Binder design against a bacterial DUF1330 domain-containing protein

The binder covers a surface of this bacterial DUF1330 domain-containing protein where a helical stretch meets neighbouring strands, and where hydrophobic side chains lie among charged ones. It is a 71-residue minibinder that presents mainly its second helix to this surface. All structures and outcomes here are model predictions, and experiments might show something different.

Target sequence: MIVFEYRFDVLPGKLAEYEKYTKGPGKDLWLKYPGVKSYRVYKSIFGGSTPQRVIQVEVESLDALEKIFSDKKFQKAKEKFHSLVTNVSDSILTVVREGEKK

Starting binder sequence: SEEEIKRLEKELEALERQLQALKRILKQQGDPEEAEIIRIQIIVVMEKIFFVKIKIKKEKKKEKKKKKKKN

Backbone model:
Amino acid sequence: MIVFEYRFDVLPGKLAEYEKYTKGPGKDLWLKYPGVKSYRVYKSIFGGSTPQRVIQVEVESLDALEKIFSDKKFQKAKEKFHSLVTNVSDSILTVVREGEKK
Amino acid sequence: SEEEIKRLEKELEALERQLQALKRILKQQGDPEEAEIIRIQIIVVMEKIFFVKIKIKKEKKKEKKKKKKKN
């Protein structure tokens, strides 16, 4: 299990469109691909540093993520998100340690 | 500027060559750990290509606006 994470700020005047996008089209874009397990949208509620927004997508493997990124339709659809946001940075995270509450 | 567009297009060509080279290396990997390292590099290069393409589009729009204002 891996996490593709991107951090960003919303462009001035684009907040409503961004919120609509992440509630529908942005979420649906990711979740339709094989191997995608979850889509989570976060906003910083404490801490003054930018970027203040985070999206995390859980994907079962690097092979699954590579296949998503190789799809031209995914790359084209992704352009809409980038019209709404700025200061984007990406990372790929893997689980090193985890625990669950019984 | 047209010079910035040419610089970005050269960068894009280099990244696309790097992507194809990494794909060839991946096909030849028998070691699963080395294959995973190469997959990470492929994903990173694909993201770099996406952002360079976005920059080229933005820069071309800027140059269009400048030409319209001069005319």

Mutations are always in the binder, and the contact partners named are always in the target.

Candidate 1 changes glutamate 36 to lysine, isoleucine 42 to phenylalanine and phenylalanine 50 to tyrosine. The original residues touch the target's Leu62, Glu66 and the Lys78, Glu79 and His82 group, respectively. The candidate ranks lower than the starting design. Lys36 adds a salt bridge to Asp63 and Tyr50 hydrogen-bonds to Glu79, but Phe42 has no steady partner and the binder sits differently. The new polar contacts may not make up for the lost packing.

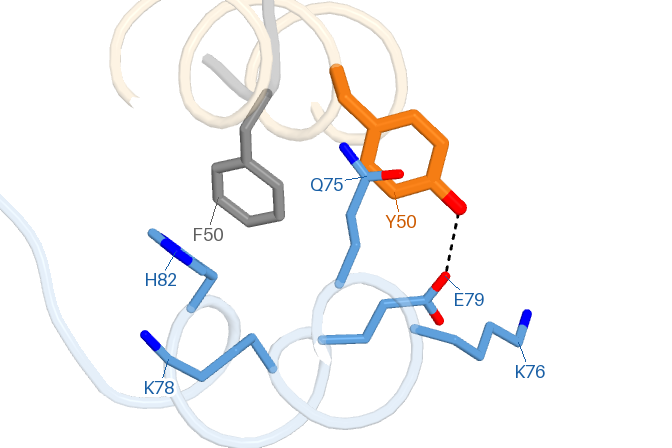
Phenylalanine 50 to tyrosine near target Lys78, Glu79 and His82, with the old side chain gray, the new one orange and target residues blue. Here and below, any dashes link polar atoms that lie close in one sampled model; the text goes by what most predictions agree on, which may be fewer bonds.

Candidate 2 changes only isoleucine 40, which rests against the target's Leu62, to alanine. Predicted affinity decreases sharply. Ala40 touches Ile92 instead, and although some contacts form elsewhere, the binder's Arg39, Ile42 and Ile43 lose packing with Asp63, Glu66 and Leu65, respectively. A larger hydrophobic side chain here probably keeps this end of the helix seated.

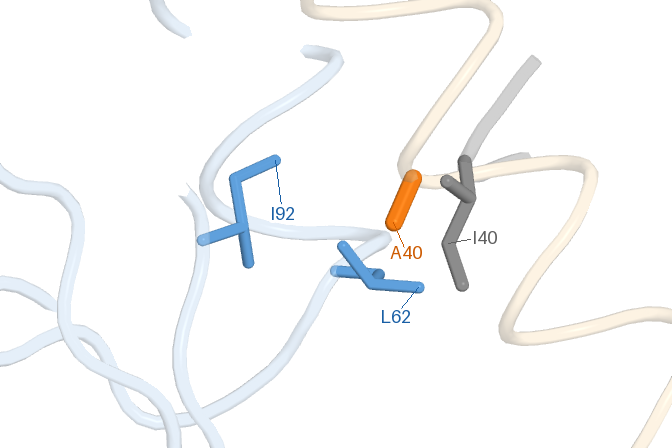
Isoleucine 40 to alanine, with target Leu62 and Ile92.

Candidate 3 combines leucine 26 to isoleucine, methionine 46 to glutamine and phenylalanine 51 to methionine. Leu26 grazes the target's Glu66, Met46 lies against Glu66 and Phe69, and Phe51 against His82 and Val88. This is a much poorer predicted binder. Ile26 has no stable contact, Gln46 trades Glu66 for a hydrogen bond to Ser70, and Met51 keeps only His82. Reduced nonpolar coverage is a plausible cause.

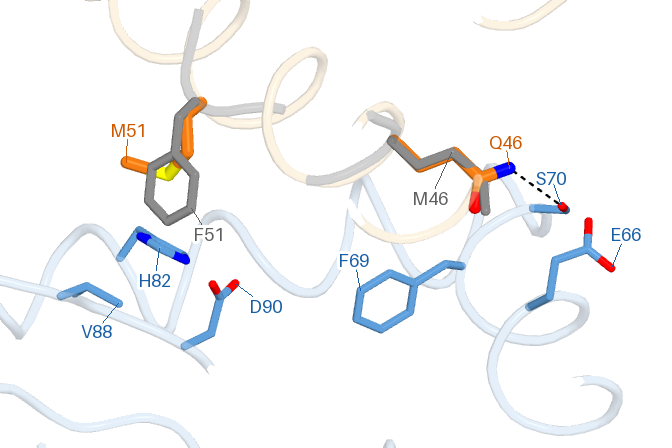
Methionine 46 to glutamine and phenylalanine 51 to methionine, with target Glu66, Phe69, Ser70, His82 and Val88.

Candidate 4 takes methionine 46 to phenylalanine, phenylalanine 50 to tyrosine and isoleucine 54 to alanine. Met46 covers the target's Glu66 and Phe69, Phe50 covers Lys78, Glu79 and His82, and Ile54 has no consistent partner. It comes out far behind in the prediction. Phe46 lies on Phe69 and Ser70, while Tyr50 moves toward Phe74 and Gln75 and hydrogen-bonds to the Phe69 backbone. Ala54 only brushes His82, and the binder's Arg39 loses its salt bridge to Glu66. The larger side chains may disturb the original fit.

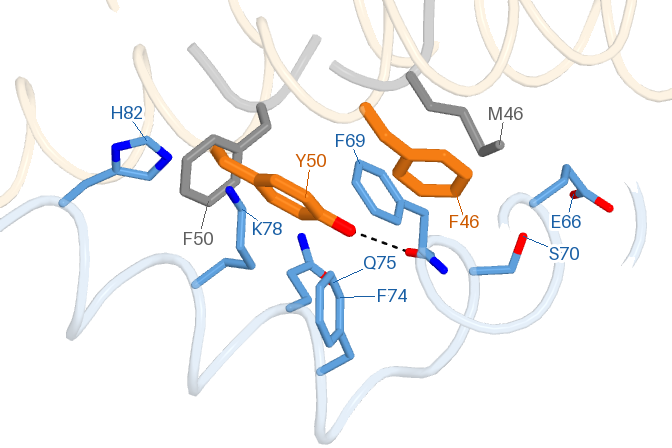
Phenylalanine 50 to tyrosine and methionine 46 to phenylalanine, with target Phe69, Ser70, Phe74, Gln75 and Lys78.

Candidate 5 changes leucine 26 to phenylalanine, arginine 39 to lysine and isoleucine 40 to glutamine. Leu26 just reaches the target's Glu66, Arg39 pairs with Asp63 and Glu66, and both Arg39 and Ile40 touch Leu62. The design ranks far lower, and no reliable binding arrangement emerges. Lysine may be unable to match arginine's broad charged group, and glutamine may suit Leu62 poorly, but these effects cannot be separated.

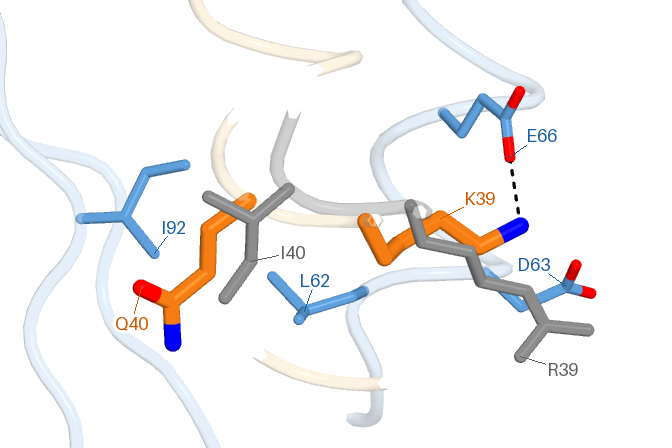
Arginine 39 to lysine and isoleucine 40 to glutamine, with target Leu62, Asp63 and Glu66.

Candidate 6 changes glutamate 47 to tyrosine and lysine 57 to tyrosine. Glu47 touches the target's Phe69 and pairs with Lys78, while Lys57 pairs with Glu79. Each also sits near a like charge, Asp90 and Lys76 respectively. The candidate is predicted to bind far more weakly, and its position on the target is uncertain. Losing the salt bridges, or adding bulky rings, may outweigh any relief from repulsion.

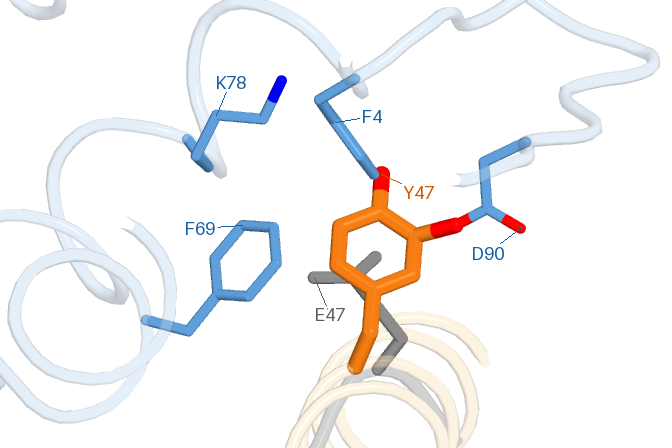
Glutamate 47 to tyrosine, with target Phe4, Phe69, Lys78 and Asp90.

Candidate 7 carries isoleucine 42 to threonine, isoleucine 43 to arginine and glutamate 47 to serine. Ile42 leans on the target's Glu66, Ile43 nestles among Leu65, Glu66, Phe69 and Ile92, and Glu47 pairs with Lys78. Predicted affinity decreases greatly, with no dependable placement of the binder. Putting a charge into the largely hydrophobic site at position 43 is a likely contributor.

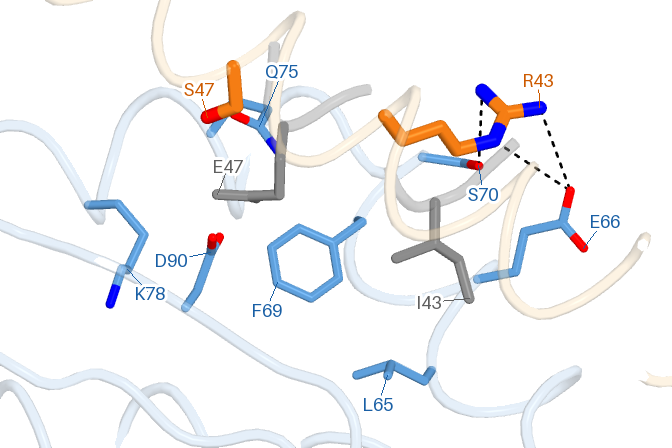
Isoleucine 43 to arginine and glutamate 47 to serine, with target Leu65, Glu66, Phe69 and Lys78.

Candidate 8 changes phenylalanine 50 to glutamine and lysine 57 to histidine. Phe50 lies across the target's Lys78, Glu79 and His82, and Lys57 forms a salt bridge with Glu79. The result ranks much lower. Gln50 touches only Gln75, His57 has no lasting contact, and the binder's Arg39 leaves Leu62. Losing both the ring and the charge pair probably loosens the hold around Glu79.

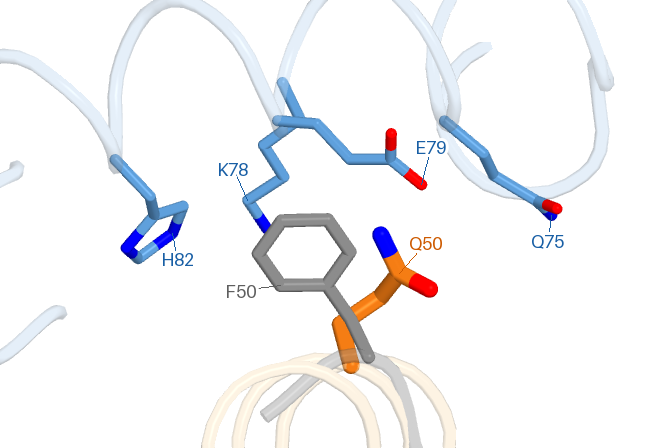
Phenylalanine 50 to glutamine, with target Gln75, Lys78, Glu79 and His82.

Candidate 9 pairs isoleucine 43 to methionine with phenylalanine 51 to tryptophan. Ile43 contacts the target's Leu65, Glu66, Phe69 and Ile92, and Phe51 contacts His82 and Val88. It is a far poorer predicted binder. Met43 keeps the same partners, but Trp51 loses Val88, and Glu66 loses its salt bridge to the binder's Arg39 and its packing with Met46. Both mutations retain hydrophobic character, so shape may be the problem.

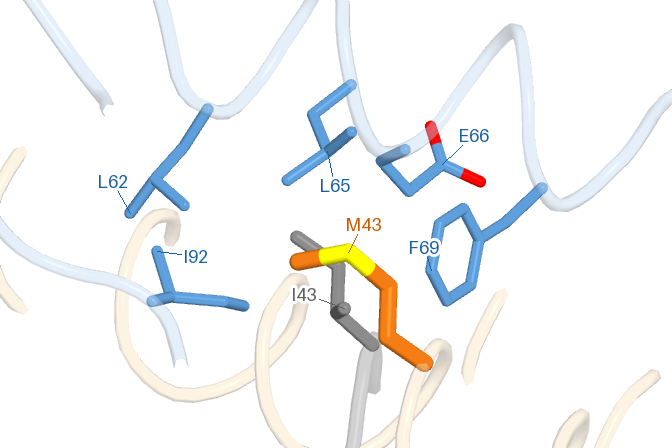
Isoleucine 43 to methionine, with target Leu62, Leu65, Glu66, Phe69 and Ile92.

Candidate 10 changes only leucine 26 to lysine, at a site on the binder's first helix that scarcely reaches the target's Glu66. It is predicted to bind more tightly and becomes the best design so far. Lys26 forms a salt bridge with Glu66. The gain probably comes from turning a marginal contact into a complementary charge pair while leaving the second helix's packing intact.

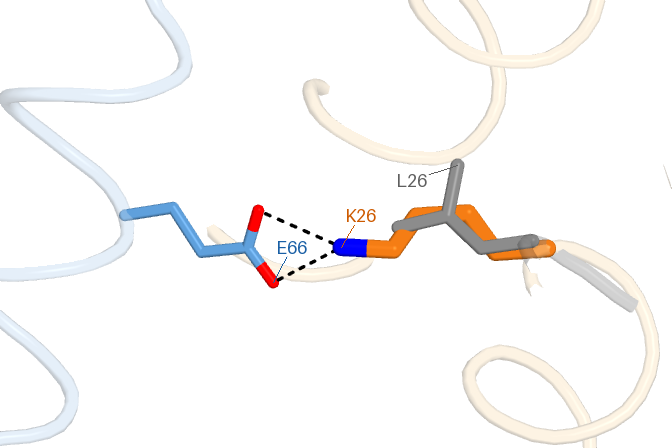
Leucine 26 to lysine, with target Glu66.

Candidate 11 builds on the Lys26 design with phenylalanine 51 to tyrosine and isoleucine 54 to leucine. Phe51 touches the target's His82 and Val88, and in this background Ile54 touches Glu79. The candidate comes out ahead in the prediction, and both mutations are carried forward. Tyr51 keeps His82 and exchanges Val88 for Asp90, to which it hydrogen-bonds, while Leu54 settles against His82. The new hydrogen bond, the added cover on His82 or both could explain the gain.

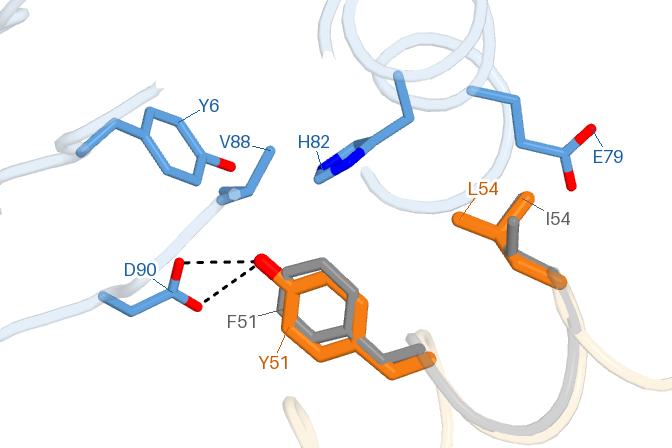
Phenylalanine 51 to tyrosine and isoleucine 54 to leucine, with target Glu79, His82, Val88 and Asp90.

Candidate 12 changes lysine 26 to glutamate, glutamate 47 to valine and phenylalanine 50 to methionine. Lys26 and Glu47 pair with the target's Glu66 and Lys78, respectively, and Phe50 spans Lys78, Glu79 and His82. It ranks far below the best design so far. Glu26 now faces a like charge, Val47 touches Phe4 and Phe69 without a salt bridge, and Met50 reaches only Phe69 and Lys78. The binder's Arg39 also loses its pairing with Asp63. Poorer charge matching probably contributes.

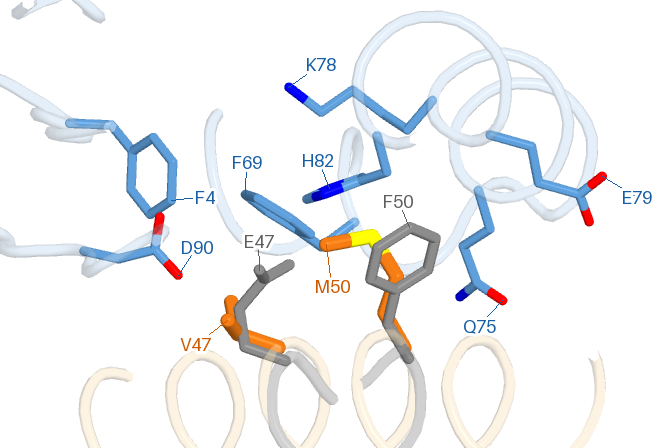
Glutamate 47 to valine and phenylalanine 50 to methionine, with target Phe4, Phe69, Lys78, Glu79 and His82.

Candidate 13 changes isoleucine 43, methionine 46 and lysine 57 to serine. Ile43 and Met46 together cover the target's hydrophobic patch around Phe69, and Lys57 pairs with Glu79. Predicted affinity decreases steeply, and the binder cannot be placed with confidence. Serine is probably too small and polar to replace this packing, and it cannot form the salt bridge.

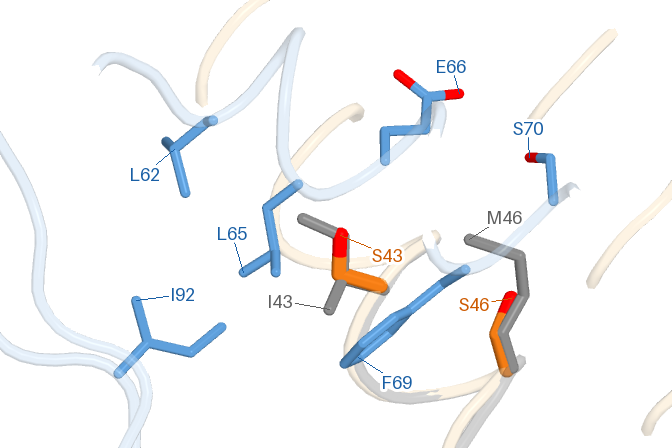
Isoleucine 43 to serine and methionine 46 to serine, laid onto the earlier design's pose, with target Leu65, Glu66 and Phe69.

Candidate 14 combines lysine 23 to histidine, alanine 35 to valine and isoleucine 40 to leucine. Of the old residues, only Ile40 has a steady partner, the target's Leu62. This is a better predicted binder, and all three mutations are kept. Leu40 stays on Leu62, His23 grazes Glu66, Val35 makes no steady contact, and the binder's Ile43 loses Ile92. These contacts do not explain the improvement.

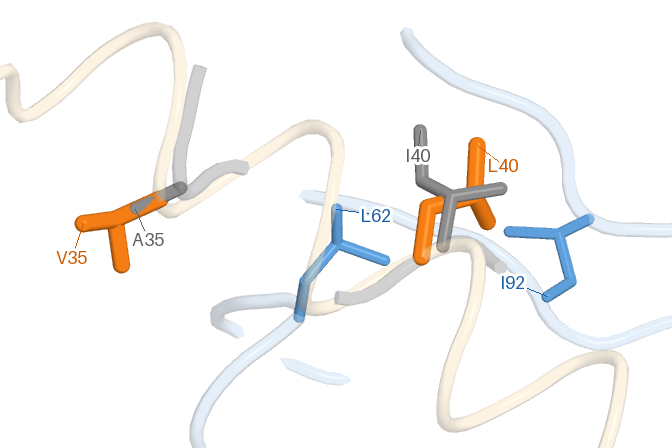
Isoleucine 40 to leucine and alanine 35 to valine, with target Leu62 and Ile92.

Candidate 15 changes lysine 10 to arginine, glutamine 29 to glutamate and isoleucine 43 to valine. Lys10 and Gln29 have no regular partners, while Ile43 touches the target's Leu62, Leu65, Glu66 and Phe69. The candidate is predicted to bind more weakly. Val43 no longer reaches Leu62, and the binder's Arg39 and Met46 lose Glu66. The shorter side chain is the likeliest cause, although Arg10 and Glu29, still without steady contacts, could act indirectly.

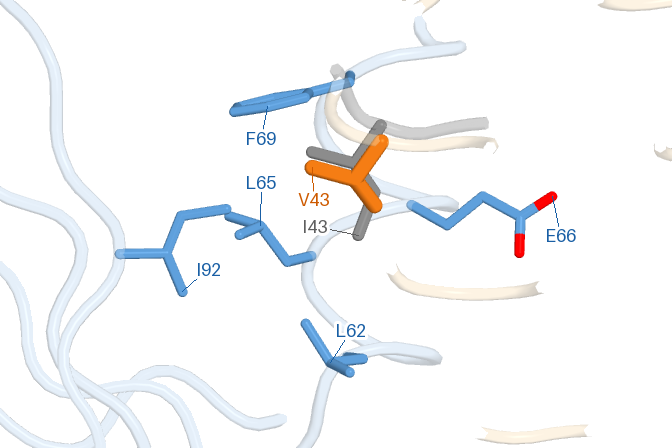
Isoleucine 43 to valine, with target Leu62, Leu65, Glu66 and Phe69.

Candidate 16 changes proline 32, which has no steady target contact, to alanine. Predicted affinity is essentially unchanged, and the mutation is not kept. Ala32 makes no steady contact either, which suggests that this position in the second helix has little bearing on recognition.

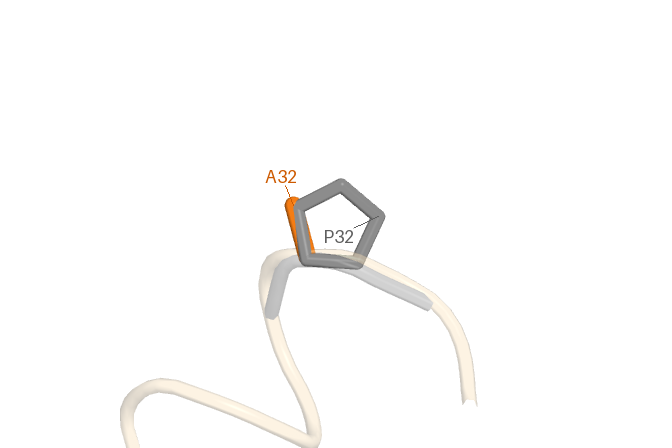
Proline 32 to alanine, with no target residue close enough to be drawn.

The best design overall is candidate 14, which ranks far higher than the start and has a confidently predicted interface. It carries lysine 23 to histidine, leucine 26 to lysine, alanine 35 to valine, isoleucine 40 to leucine, phenylalanine 51 to tyrosine and isoleucine 54 to leucine.

Final binder sequence: SEEEIKRLEKELEALERQLQALHRIKKQQGDPEEVEIIRLQIIVVMEKIFYVKLKIKKEKKKEKKKKKKKN

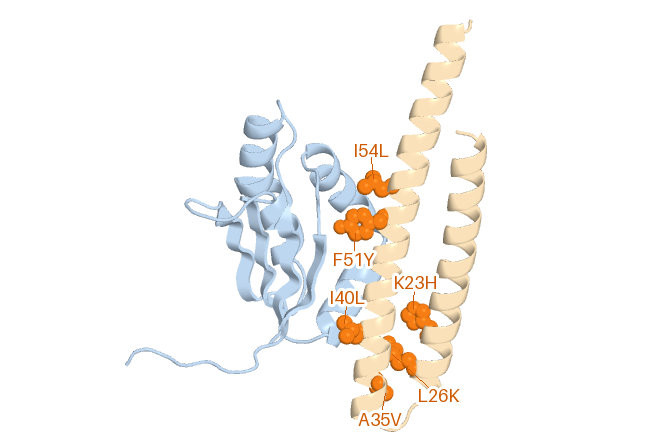
The whole final complex, with the target pale blue, the binder pale orange and side chains that differ from the start as orange spheres.

The predictions favor a helix that lays closely fitting hydrophobic side chains over the target's Leu62, Leu65 and Phe69: leucine or isoleucine at binder position 40, isoleucine at 43 and methionine at 46, with Ile42 alongside on Glu66. Around the target's His82, they favor phenylalanine at 50, leucine at 54 and a tyrosine at 51 that can hydrogen-bond to Asp90. Complementary charges border this packing, with binder Lys26 facing Glu66, Arg39 facing Asp63 and Glu66, Glu47 facing Lys78 and Lys57 facing Glu79.

The predictions argue against shrinking position 40, putting polar side chains at 43 or 46, giving up the salt bridges and placing an acid opposite the target's Glu66. Even conservative replacements of Ile43 or Phe50 appear only in lower-ranking candidates. Most of these preferences come from grouped mutations, so the clearest single-position evidence is for a substantial hydrophobic side chain at 40 and lysine at 26.